Side-chain swaps in an antibody against an OmpA-like domain protein

The starting design is an antibody Fv that sits against a helix of its target and the neighbouring loops and strands. The target is an OmpA-like domain-containing protein from a Sphingobacteriaceae bacterium. Every structure and binding outcome here is a computed prediction, not a measurement.

Target sequence: MKTIILFLSIVLVSFQEPKKIQIARVYFAQNSSEILEVNPIDKKTKSQTVLNEFAKRVQSENGGIKLMVCTNFDETNRKKLDDTRLMAVHDALIKSGVTTSIQRQWPHISINLTVHSKSVIEAEKSQIKKDSLKAYNRFVEIKYLPRAK

Starting design: VH: DVQLQESGPSLVKPSQTLSLTCSVTGDSILFNQLSWIRKFPGNRLEYMGFVDFDGDINYNPSLKSRISITRDTSKNQYYLDLNSVTTEDTATYYCANDNGRYWGQGTLVTVSA VL: DIVLTQSPATLSVTPGNSVSLSCRASQSVLKFFHWYQQKSHESPRLLIKYATQLVSGIPSRFSGSGSGTDFTLSINSVETEDFGMYFCQQSLSFPPTFGGGTKLEIK

Folding the sequences together gives this model.
């Protein structure tokens, strides 16, 4: 009679907590201040998901938000567009549940956030690819500001 | 709750530097902007400048060659220096935080010979 | 700089009546526009932020309206503690600028 020894292996599944949102961008069509529903770069990330994650972090940690804006070189009335894009994202964050102060970059003093330069974009021969490069430059960047200890 | 308090001299002579301190205390401090604002005789308010959480500084262009805003985060203190003052710099000076949600009590600085 | 013009300079009102204070910007400030109250020997007190948002702890008799260049602060049924100075402020363009103030006084 053969004795069968059974070994039971216990597999411990380790769950990592989701990475907390720190910095993200929401995007715009040319000459528009309407927040695009889906990130045109990755074609997956929903802007409302980004806004909700910032609101969630603000509510749990009581930190702040800083906004920065970028327009593309070929957009019209870029100073006005900076202002209206910042307001649109500010309002969307409040609507999503941000309760703390939102600090804005002052556009005429801001750091240049251009991702693709005019020369790089104009050197591109494909119009479809050229338009895709321009989309990288039309955004508001949202940064979480942790509370000081 | 957040509390702000300005401190410094109440009398400064013309051509000297006006130096003020803003002390920030309180639970759950939110560090977005610490601003300096002054109110002249006759109820005119002027935004002088700010320092934000990242340490970015912006000055009112009307003051840019004369103003300096600094901070000491270990002491939770913020400093205003205004160089080469004249009698026209006589005002009540305020520090404010959280986009104007919290203000200090204000300190009157008189510039007089 | 964006100039803010407040009117009237002085507004006399009997307690219990309602009032509206006006502020006009020299160019659009969207909704980056705020209202402050300042009583004698006190610091400014933020009443309304972003044109229409009532600040926590401010009585509901205060309300704000407008966007762009024309803004209004309304006080329904003025109370004796409401008398004092009122300032508008824009925060769209640096430097932020303030209006010259409206004095609300008892009639």
């Amino acid at each position: 009679m053969k004795t069968i020894i059974l070994f039971l292996s216990i597999v411990l599944v380790s769950f990592q907590e989701p990475k907390k949102i720190q910095i993200a961008r929401v995007y715009f069509a040319q000459n528009s201040s309407e927040i695009l529903e889906v990130n045109p770069i990755d074609k997956k990330t929903k802007s409302q998901t980004v806004l909700n994650e910032f609101a969630k972090r603000v509510q749990s940690e009581n930190g702040g938000i800083k906004l920065m804006v970028c327009t593309n070189f070929d957009e019209t009335n870029r100073k006005k567009l900076d202002d209206t894009r910042l307001m649109a994202v500010h309002d969307a964050l409040i609507k999503s549940g941000v309760t703390t102060s939102i600090q804005r970059q002052w556009p005429h003093i801001s750091i240049n956030l251009t991702v693709h330069s005019k020369s790089v974009i104009e050197a591109e021969k494909s119009q479809i690819k050229k338009d895709s490069l321009k989309a990288y430059n039309r955004f508001v960047e949202i940064k979480y500001l942790p509370r000081a200890k | 709750d957040v509390q702000l308090q300005e401190s410094g001299p109440s009398l400064v002579k013309p051509s000297q530097t006006l130096s003020l301190t803003c002390s920030v205390t309180g639970d759950s401090i939110l560090f977005n902007q610490l601003s300096w604002i002054r109110k002249f005789p006759g109820n005119r308010l002027e935004y002088m400048g700010f320092v934000d959480f990242d340490g970015d500084i912006n000055y009112n262009p009307s003051l840019k060659s004369r103003i300096s805003i600094t901070r000491d985060t270990s002491k939770n203190q913020y400093y205003l220096d205004l160089n080469s003052v004249t009698t026209e710099d006589t005002a009540t000076y305020y520090c404010a935080n959280d986009n104007g949600r919290y203000w200090g009590q204000g300190t009157l600085v008189t510039v007089s010979a | 700089d964006i100039v803010l013009t407040q009117s009237p300079a002085t507004l006399s009102v009997t307690p219990g009546n309602s009032v509206s204070l006006s502020c006009r910007a020299s160019q659009s400030v969207l909704k980056f526009f705020h209202w402050y109250q300042q009583k004698s020997h006190e610091s400014p007190r933020l009443l309304i932020k972003y044109a229409t948002q009532l600040v926590s702890g401010i009585p509901s008799r205060f309300s704000g309206s407008g966007s762009g260049t024309d803004f209004t602060l309304s006080i329904n049924s003025v109370e004796t503690e409401d008398f004092g100075m009122y300032f508008c402020q824009q925060s769209l363009s640096f430097p932020p600028t303030f209006g010259g103030g409206t004095k609300l006084e008892i009639k």

Heavy-chain positions carry the prefix H:, light-chain positions carry L:, and target residues have no prefix. Numbering runs sequentially along each chain and follows no antibody scheme.

In CDR-H2, H:Asp52, H:Asp54 and H:Asp56 form salt bridges with Lys66, and H:Asp54 also reaches Lys143. CDR-H3 hydrogen-bonds to Ser101 and the backbone of Ile102. The light chain covers the helix at Asp83, Thr84, Met87 and His90, while H:Phe50, L:Phe94 and L:Pro96 gather around Trp106. Each design is made from the best design so far and compared with it.

Is the H:Q33H + H:D52Y + H:D54T + L:L92Y design worth pursuing for binding?

Result: No, it is predicted to bind far worse, and it cannot be placed reliably on the target. Previously H:Gln33 touched Gln103, L:Leu92 touched Asp83, and the aspartates paired with Lys66 and Lys143. Removing negative charge opposite those lysines is a plausible cause, though the swaps cannot be judged separately.

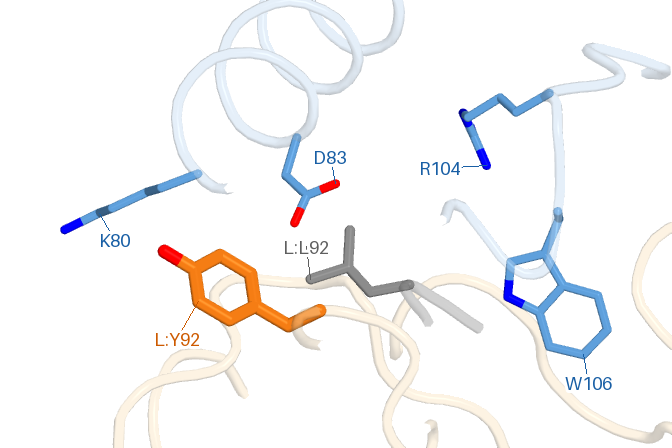
L:L92Y near Asp83, Arg104 and Trp106, with the old side chain gray, the new one orange and target residues blue. In every panel, a dashed line is a polar contact in that particular model; only those that persist from model to model count as bonds in the text.

In which direction does H:L30S + H:F50V shift affinity?

Result: Neither; predicted affinity is about unchanged, and the starting design stays. Position H:30 in CDR-H1 has no lasting contact as leucine or serine. Valine at H:50 loses the phenylalanine's contact with Trp106, while H:Asp54 gains one with Leu145. That aromatic contact seems dispensable here.

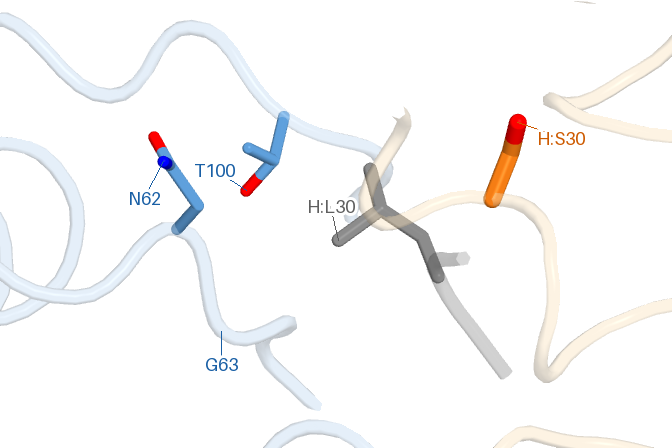
H:L30S with Asn62, Gly63 and Thr100.

Would H:D52S + H:D54Q + H:N58S + L:F32W bind less well than the best design so far?

Result: Yes, far less well by prediction, with no dependable binding position. H:Asn58 had touched Ile109, and L:Phe32 had rested on Met87. The same aspartates are neutralized as in the first design, which again suggests their salt bridges matter, although the bulkier tryptophan could also interfere.

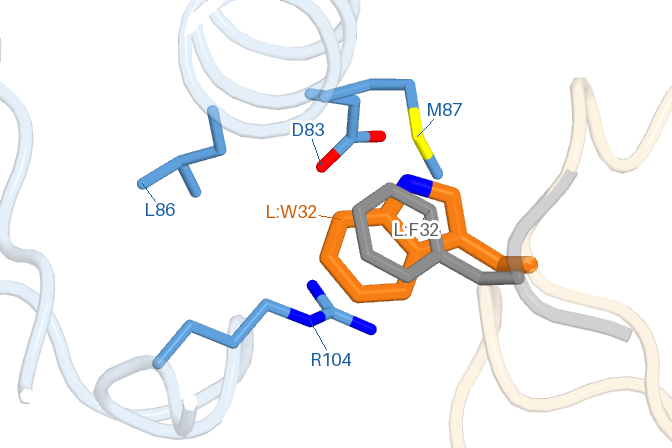
L:F32W with Asp83, Leu86, Met87 and Arg104.

Does L:S91D merit pursuing for binding?

Result: Not by itself; predicted binding is about the same, so it is set aside. This CDR-L3 position keeps its backbone hydrogen bond to Arg104 and adds one to Trp106. The new carboxylate forms no salt bridge in this model.

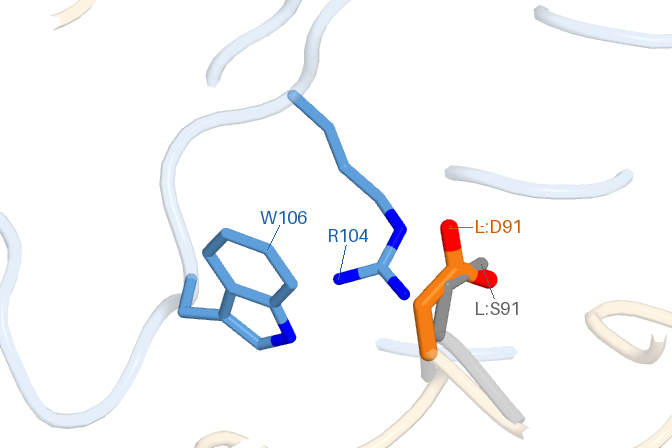
L:S91D with Arg104 and Trp106.

Which way does H:F31Y + H:N99Q + L:K31R + L:S91D move affinity?

Result: Upward; predicted affinity rises, and this becomes the best design so far. In CDR-H1, H:Tyr31 lies against Gly63, Gly64 and Arg147, where phenylalanine had no stable contact. H:Gln99 preserves the bond to the Ile102 backbone, while H:Phe53 loses Pro146.

In CDR-L1, L:Arg31 keeps the lysine's contact with Met87 and adds a salt bridge to the target's Asp91. The binder's own L:Asp91 now forms a salt bridge with Arg104. Better charge pairing and added packing could both contribute, but this design cannot divide the credit.

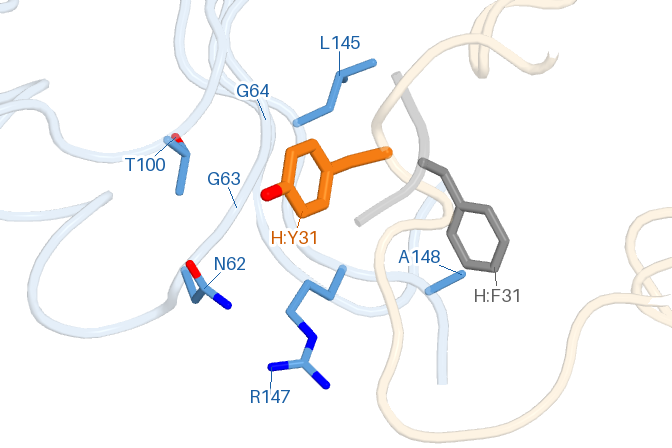
H:F31Y with Gly63, Gly64, Leu145 and Arg147.

Would L:R31Q weaken binding relative to the best design so far?

Result: Yes, predicted binding is far worse, so arginine stays. Glutamine still touches Met87 but, being neutral, cannot form the salt bridge to the target's Asp91. New contacts elsewhere, with Leu145, Gln103 and the Ile102 backbone, do not compensate. As a lone swap, this is good evidence that the charge pair matters.

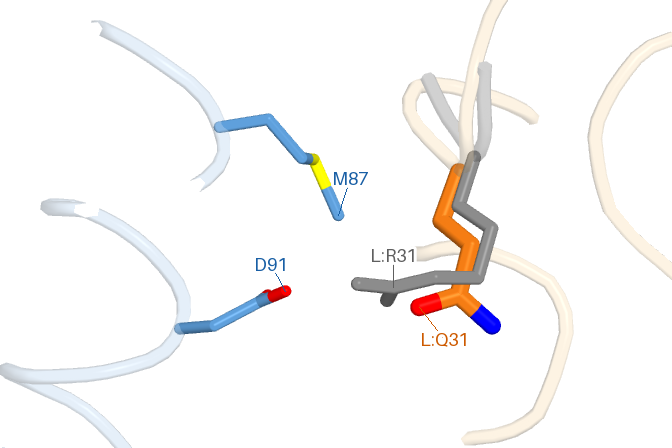
L:R31Q with the target's Met87 and Asp91.

Is L:S93T worth taking further?

Result: Not for binding, which is predicted to be about unchanged. This CDR-L3 serine only grazes Trp106, and threonine holds no lasting contact, so there is probably little at stake. Elsewhere H:Tyr31 trades Gly64 for Leu145. Serine stays.

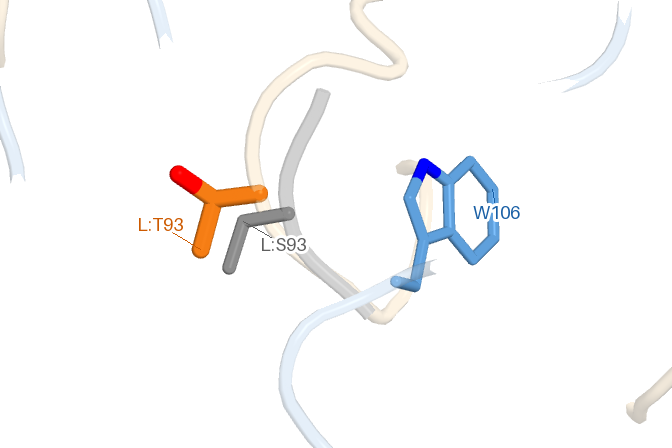
L:S93T beside Trp106.

In which direction does H:D54Y + L:Y50Q + L:D91Q + L:P96I push affinity?

Result: Downward; predicted affinity drops sharply, and the design is discarded. H:Tyr54 lies against Lys143 and Leu145 and hydrogen-bonds to the Tyr144 backbone, but the salt bridges to Lys66 and Lys143 are gone. L:Gln91 keeps the backbone bond to Arg104 without the salt bridge. L:Gln50 and L:Ile96 still touch His90 and Trp106, respectively. Lost charge pairing is a likely explanation, though no swap is isolated.

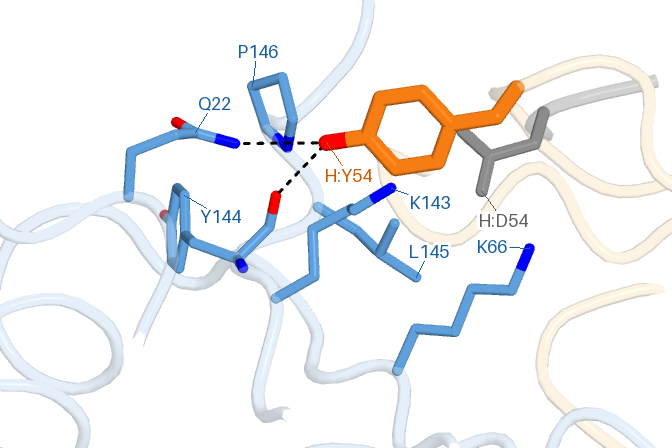
H:D54Y with Lys66, Lys143, Tyr144 and Leu145.

Would the L:L92V design bind less well than the best design so far?

Result: No, it is predicted to bind better, and it is carried forward. Valine touches Asp83 as leucine did. Next door, L:Ser93 gains a hydrogen bond to Lys79, while H:Tyr31 loses Gly64. The shorter, branched side chain may let CDR-L3 settle more comfortably, but the contacts give no clear explanation.

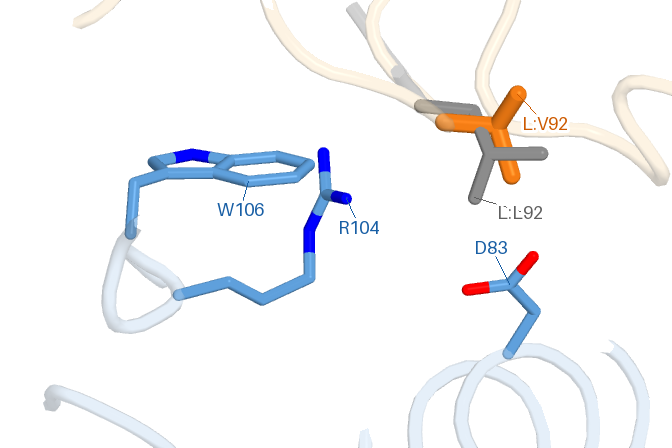
L:L92V with Asp83, Arg104 and Trp106.

Is L:S93G worth pursuing for binding?

Result: Not for binding; the prediction is about the same, and serine is kept. Glycine has no hydroxyl, so the hydrogen bond to Lys79 disappears. That bond apparently contributes little and is unlikely to explain the preceding gain.

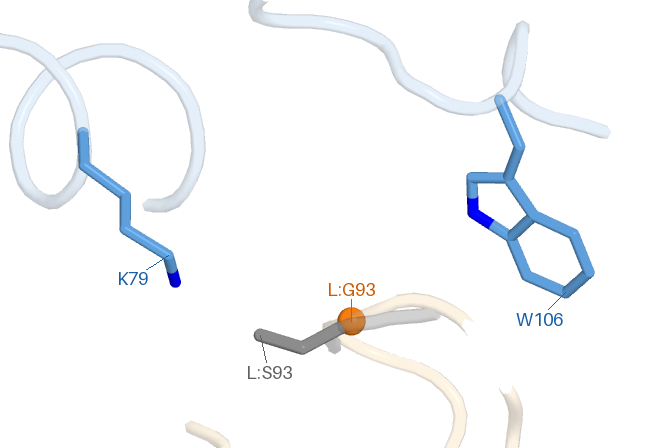
L:S93G with Lys79 and Trp106.

Which way does H:N32H + H:Q99L shift affinity?

Result: Upward, according to the prediction, and both swaps are kept. H:His32 only brushes Gln103 and Arg147, as asparagine did. In CDR-H3, H:Leu99 gives up the bond to the Ile102 backbone and just skims Ser101, to which H:Asp98 also loses its hydrogen bond.

Meanwhile H:Tyr31 gains contacts with Gly63 and Leu145 and a backbone hydrogen bond to Gln103. The benefit may therefore be indirect, through better seating of CDR-H1, and cannot be assigned to either swap.

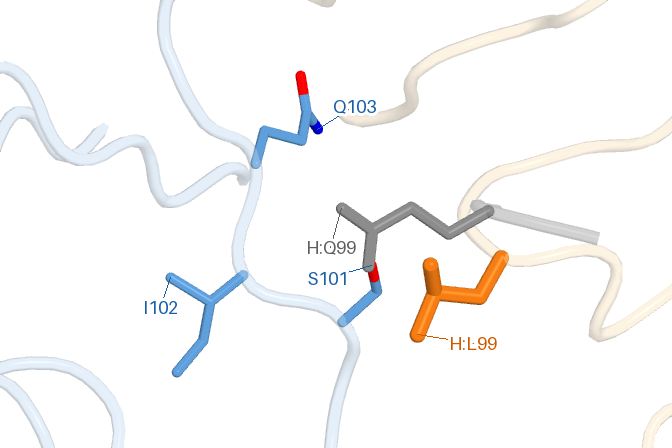
H:Q99L with Ser101, Ile102 and Gln103.

Would H:D56Y bind less well than the best design so far?

Result: No, about as well in the prediction, and aspartate stays. Tyrosine exchanges the Lys66 salt bridge for contact with Gln105, while H:Asp54 presses closer to Lys66 and L:Asp91 adds a backbone bond to Trp106. With H:Asp52 and H:Asp54 still present, this charge seems expendable.

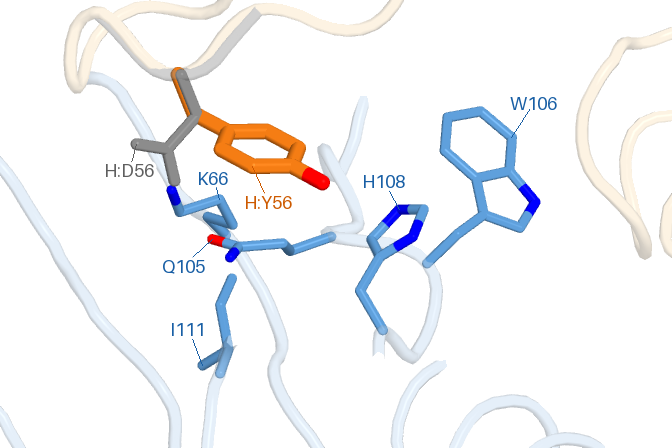
H:D56Y with Lys66, Gln105 and Trp106.

Does L:L30I + L:D91E merit pursuing?

Result: Not for binding; it is predicted to be about unchanged, and neither swap is kept. Isoleucine covers Asp83, Thr84 and Met87 as leucine did. Glutamate retains the backbone bond and salt bridge to Arg104 and the contact with Trp106. Elsewhere L:Phe32 gains Asp83 and H:Asp54 loses some packing against Lys143. Both positions appear to tolerate a new shape with the same chemistry.

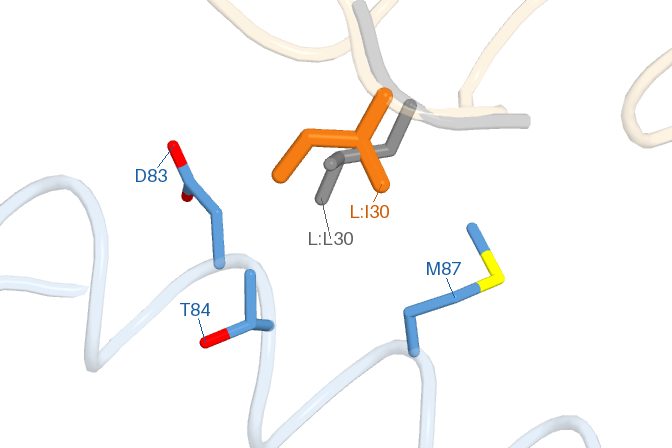
L:L30I with Asp83, Thr84 and Met87.

In which direction does H:Y31E + L:R31S + L:Y50L + L:F94Y move affinity?

Result: Downward, and steeply by prediction; no trustworthy complex emerges, and the design is dropped. The swaps remove the tyrosine lying against Gly63, Leu145 and Arg147 and the arginine paired with the target's Asp91. They also change the rings touching His90 and Trp106. Given L:R31Q, losing the arginine may account for much of the fall, but the others could contribute.

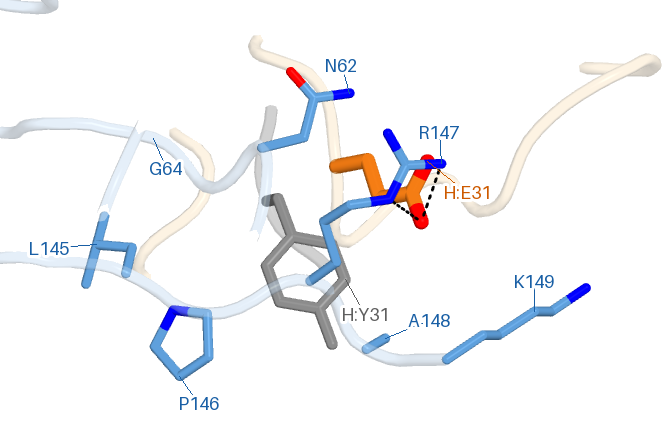
H:Y31E with Gly64, Leu145, Arg147 and Ala148.

Would L:F32Q + L:Q53I weaken binding?

Result: Yes, predicted binding is worse, and the swaps are left behind. L:Phe32 spans Leu86, Met87 and Arg104, whereas glutamine reaches only Met87. In CDR-L2, L:Ile53 loses the glutamine's faint contact with His90 and Ile94. L:Leu30 and L:Arg31 also lose packing against the helix, despite heavy-chain gains at Gln105 and Ile111. The aromatic ring probably helps seat CDR-L1, although it is not tested alone.

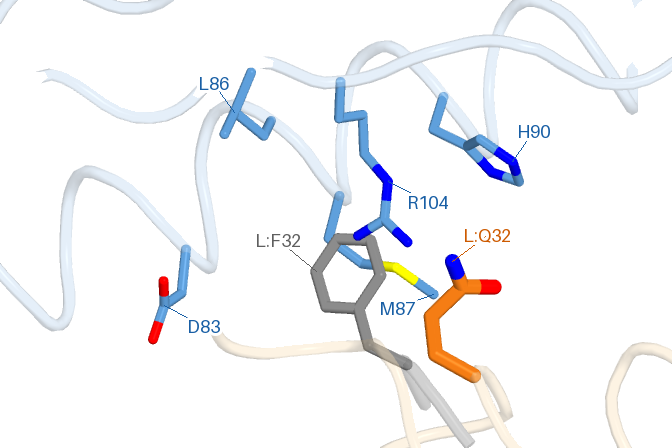
L:F32Q with Leu86, Met87 and Arg104.

Is L:R31K + L:D91S worth pursuing for binding?

Result: No, it is predicted to bind worse. Both positions return to their starting residues. Lysine still touches Met87 but misses the target's Asp91, while serine keeps the backbone bond to Arg104 but loses the salt bridge and the Trp106 contact. Positive charge alone may not suffice at L:31, where arginine's reach and broad guanidinium group could matter, though the paired swap leaves this uncertain.

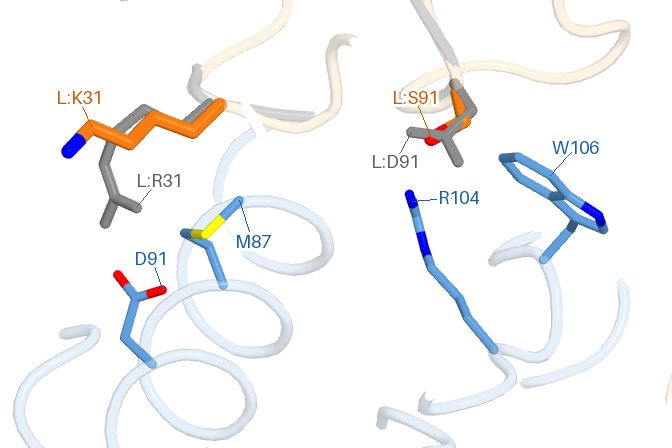
L:R31K + L:D91S with the target's Met87, Asp91, Arg104 and Trp106.

The best design overall carries H:F31Y + H:N32H + H:N99L + L:K31R + L:S91D + L:L92V. It is predicted to bind far better than the starting design, with a confidently modelled interface.

Final design: VH: DVQLQESGPSLVKPSQTLSLTCSVTGDSILYHQLSWIRKFPGNRLEYMGFVDFDGDINYNPSLKSRISITRDTSKNQYYLDLNSVTTEDTATYYCANDLGRYWGQGTLVTVSA VL: DIVLTQSPATLSVTPGNSVSLSCRASQSVLRFFHWYQQKSHESPRLLIKYATQLVSGIPSRFSGSGSGTDFTLSINSVETEDFGMYFCQQDVSFPPTFGGGTKLEIK

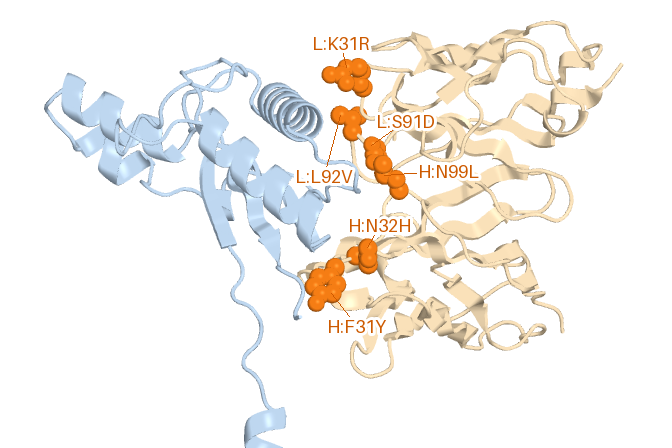
The final complex, with the target pale blue, the binder pale orange and side chains that differ from the start as orange spheres.

What does this target want from a binder? The predictions favor matched charges at separate sites. The clearest case is arginine at L:31, facing the target's Asp91. They also favor aspartates at H:52 and H:54 opposite Lys66 and Lys143, and aspartate or glutamate at L:91 opposite Arg104. Those preferences rest on combined swaps, and L:S91D alone makes little difference.

Around these charges, the predictions favor tyrosine at H:31 against Gly63, Leu145 and Arg147, phenylalanine at L:32 over Leu86 and Met87, leucine or isoleucine at L:30 along the helix, and the compact valine at L:92 beside Asp83. Histidine at H:32 and leucine at H:99 are favored as a pair. Positions H:30, H:50, H:56 and L:93 tolerate the swaps tried without a predicted gain.

The predictions argue against neutralizing L:31, stripping H:52 and H:54 of their charge, or trading the L:32 ring for a polar side chain. Extra contacts elsewhere do not guarantee better predicted binding, especially when a well-placed salt bridge is the price.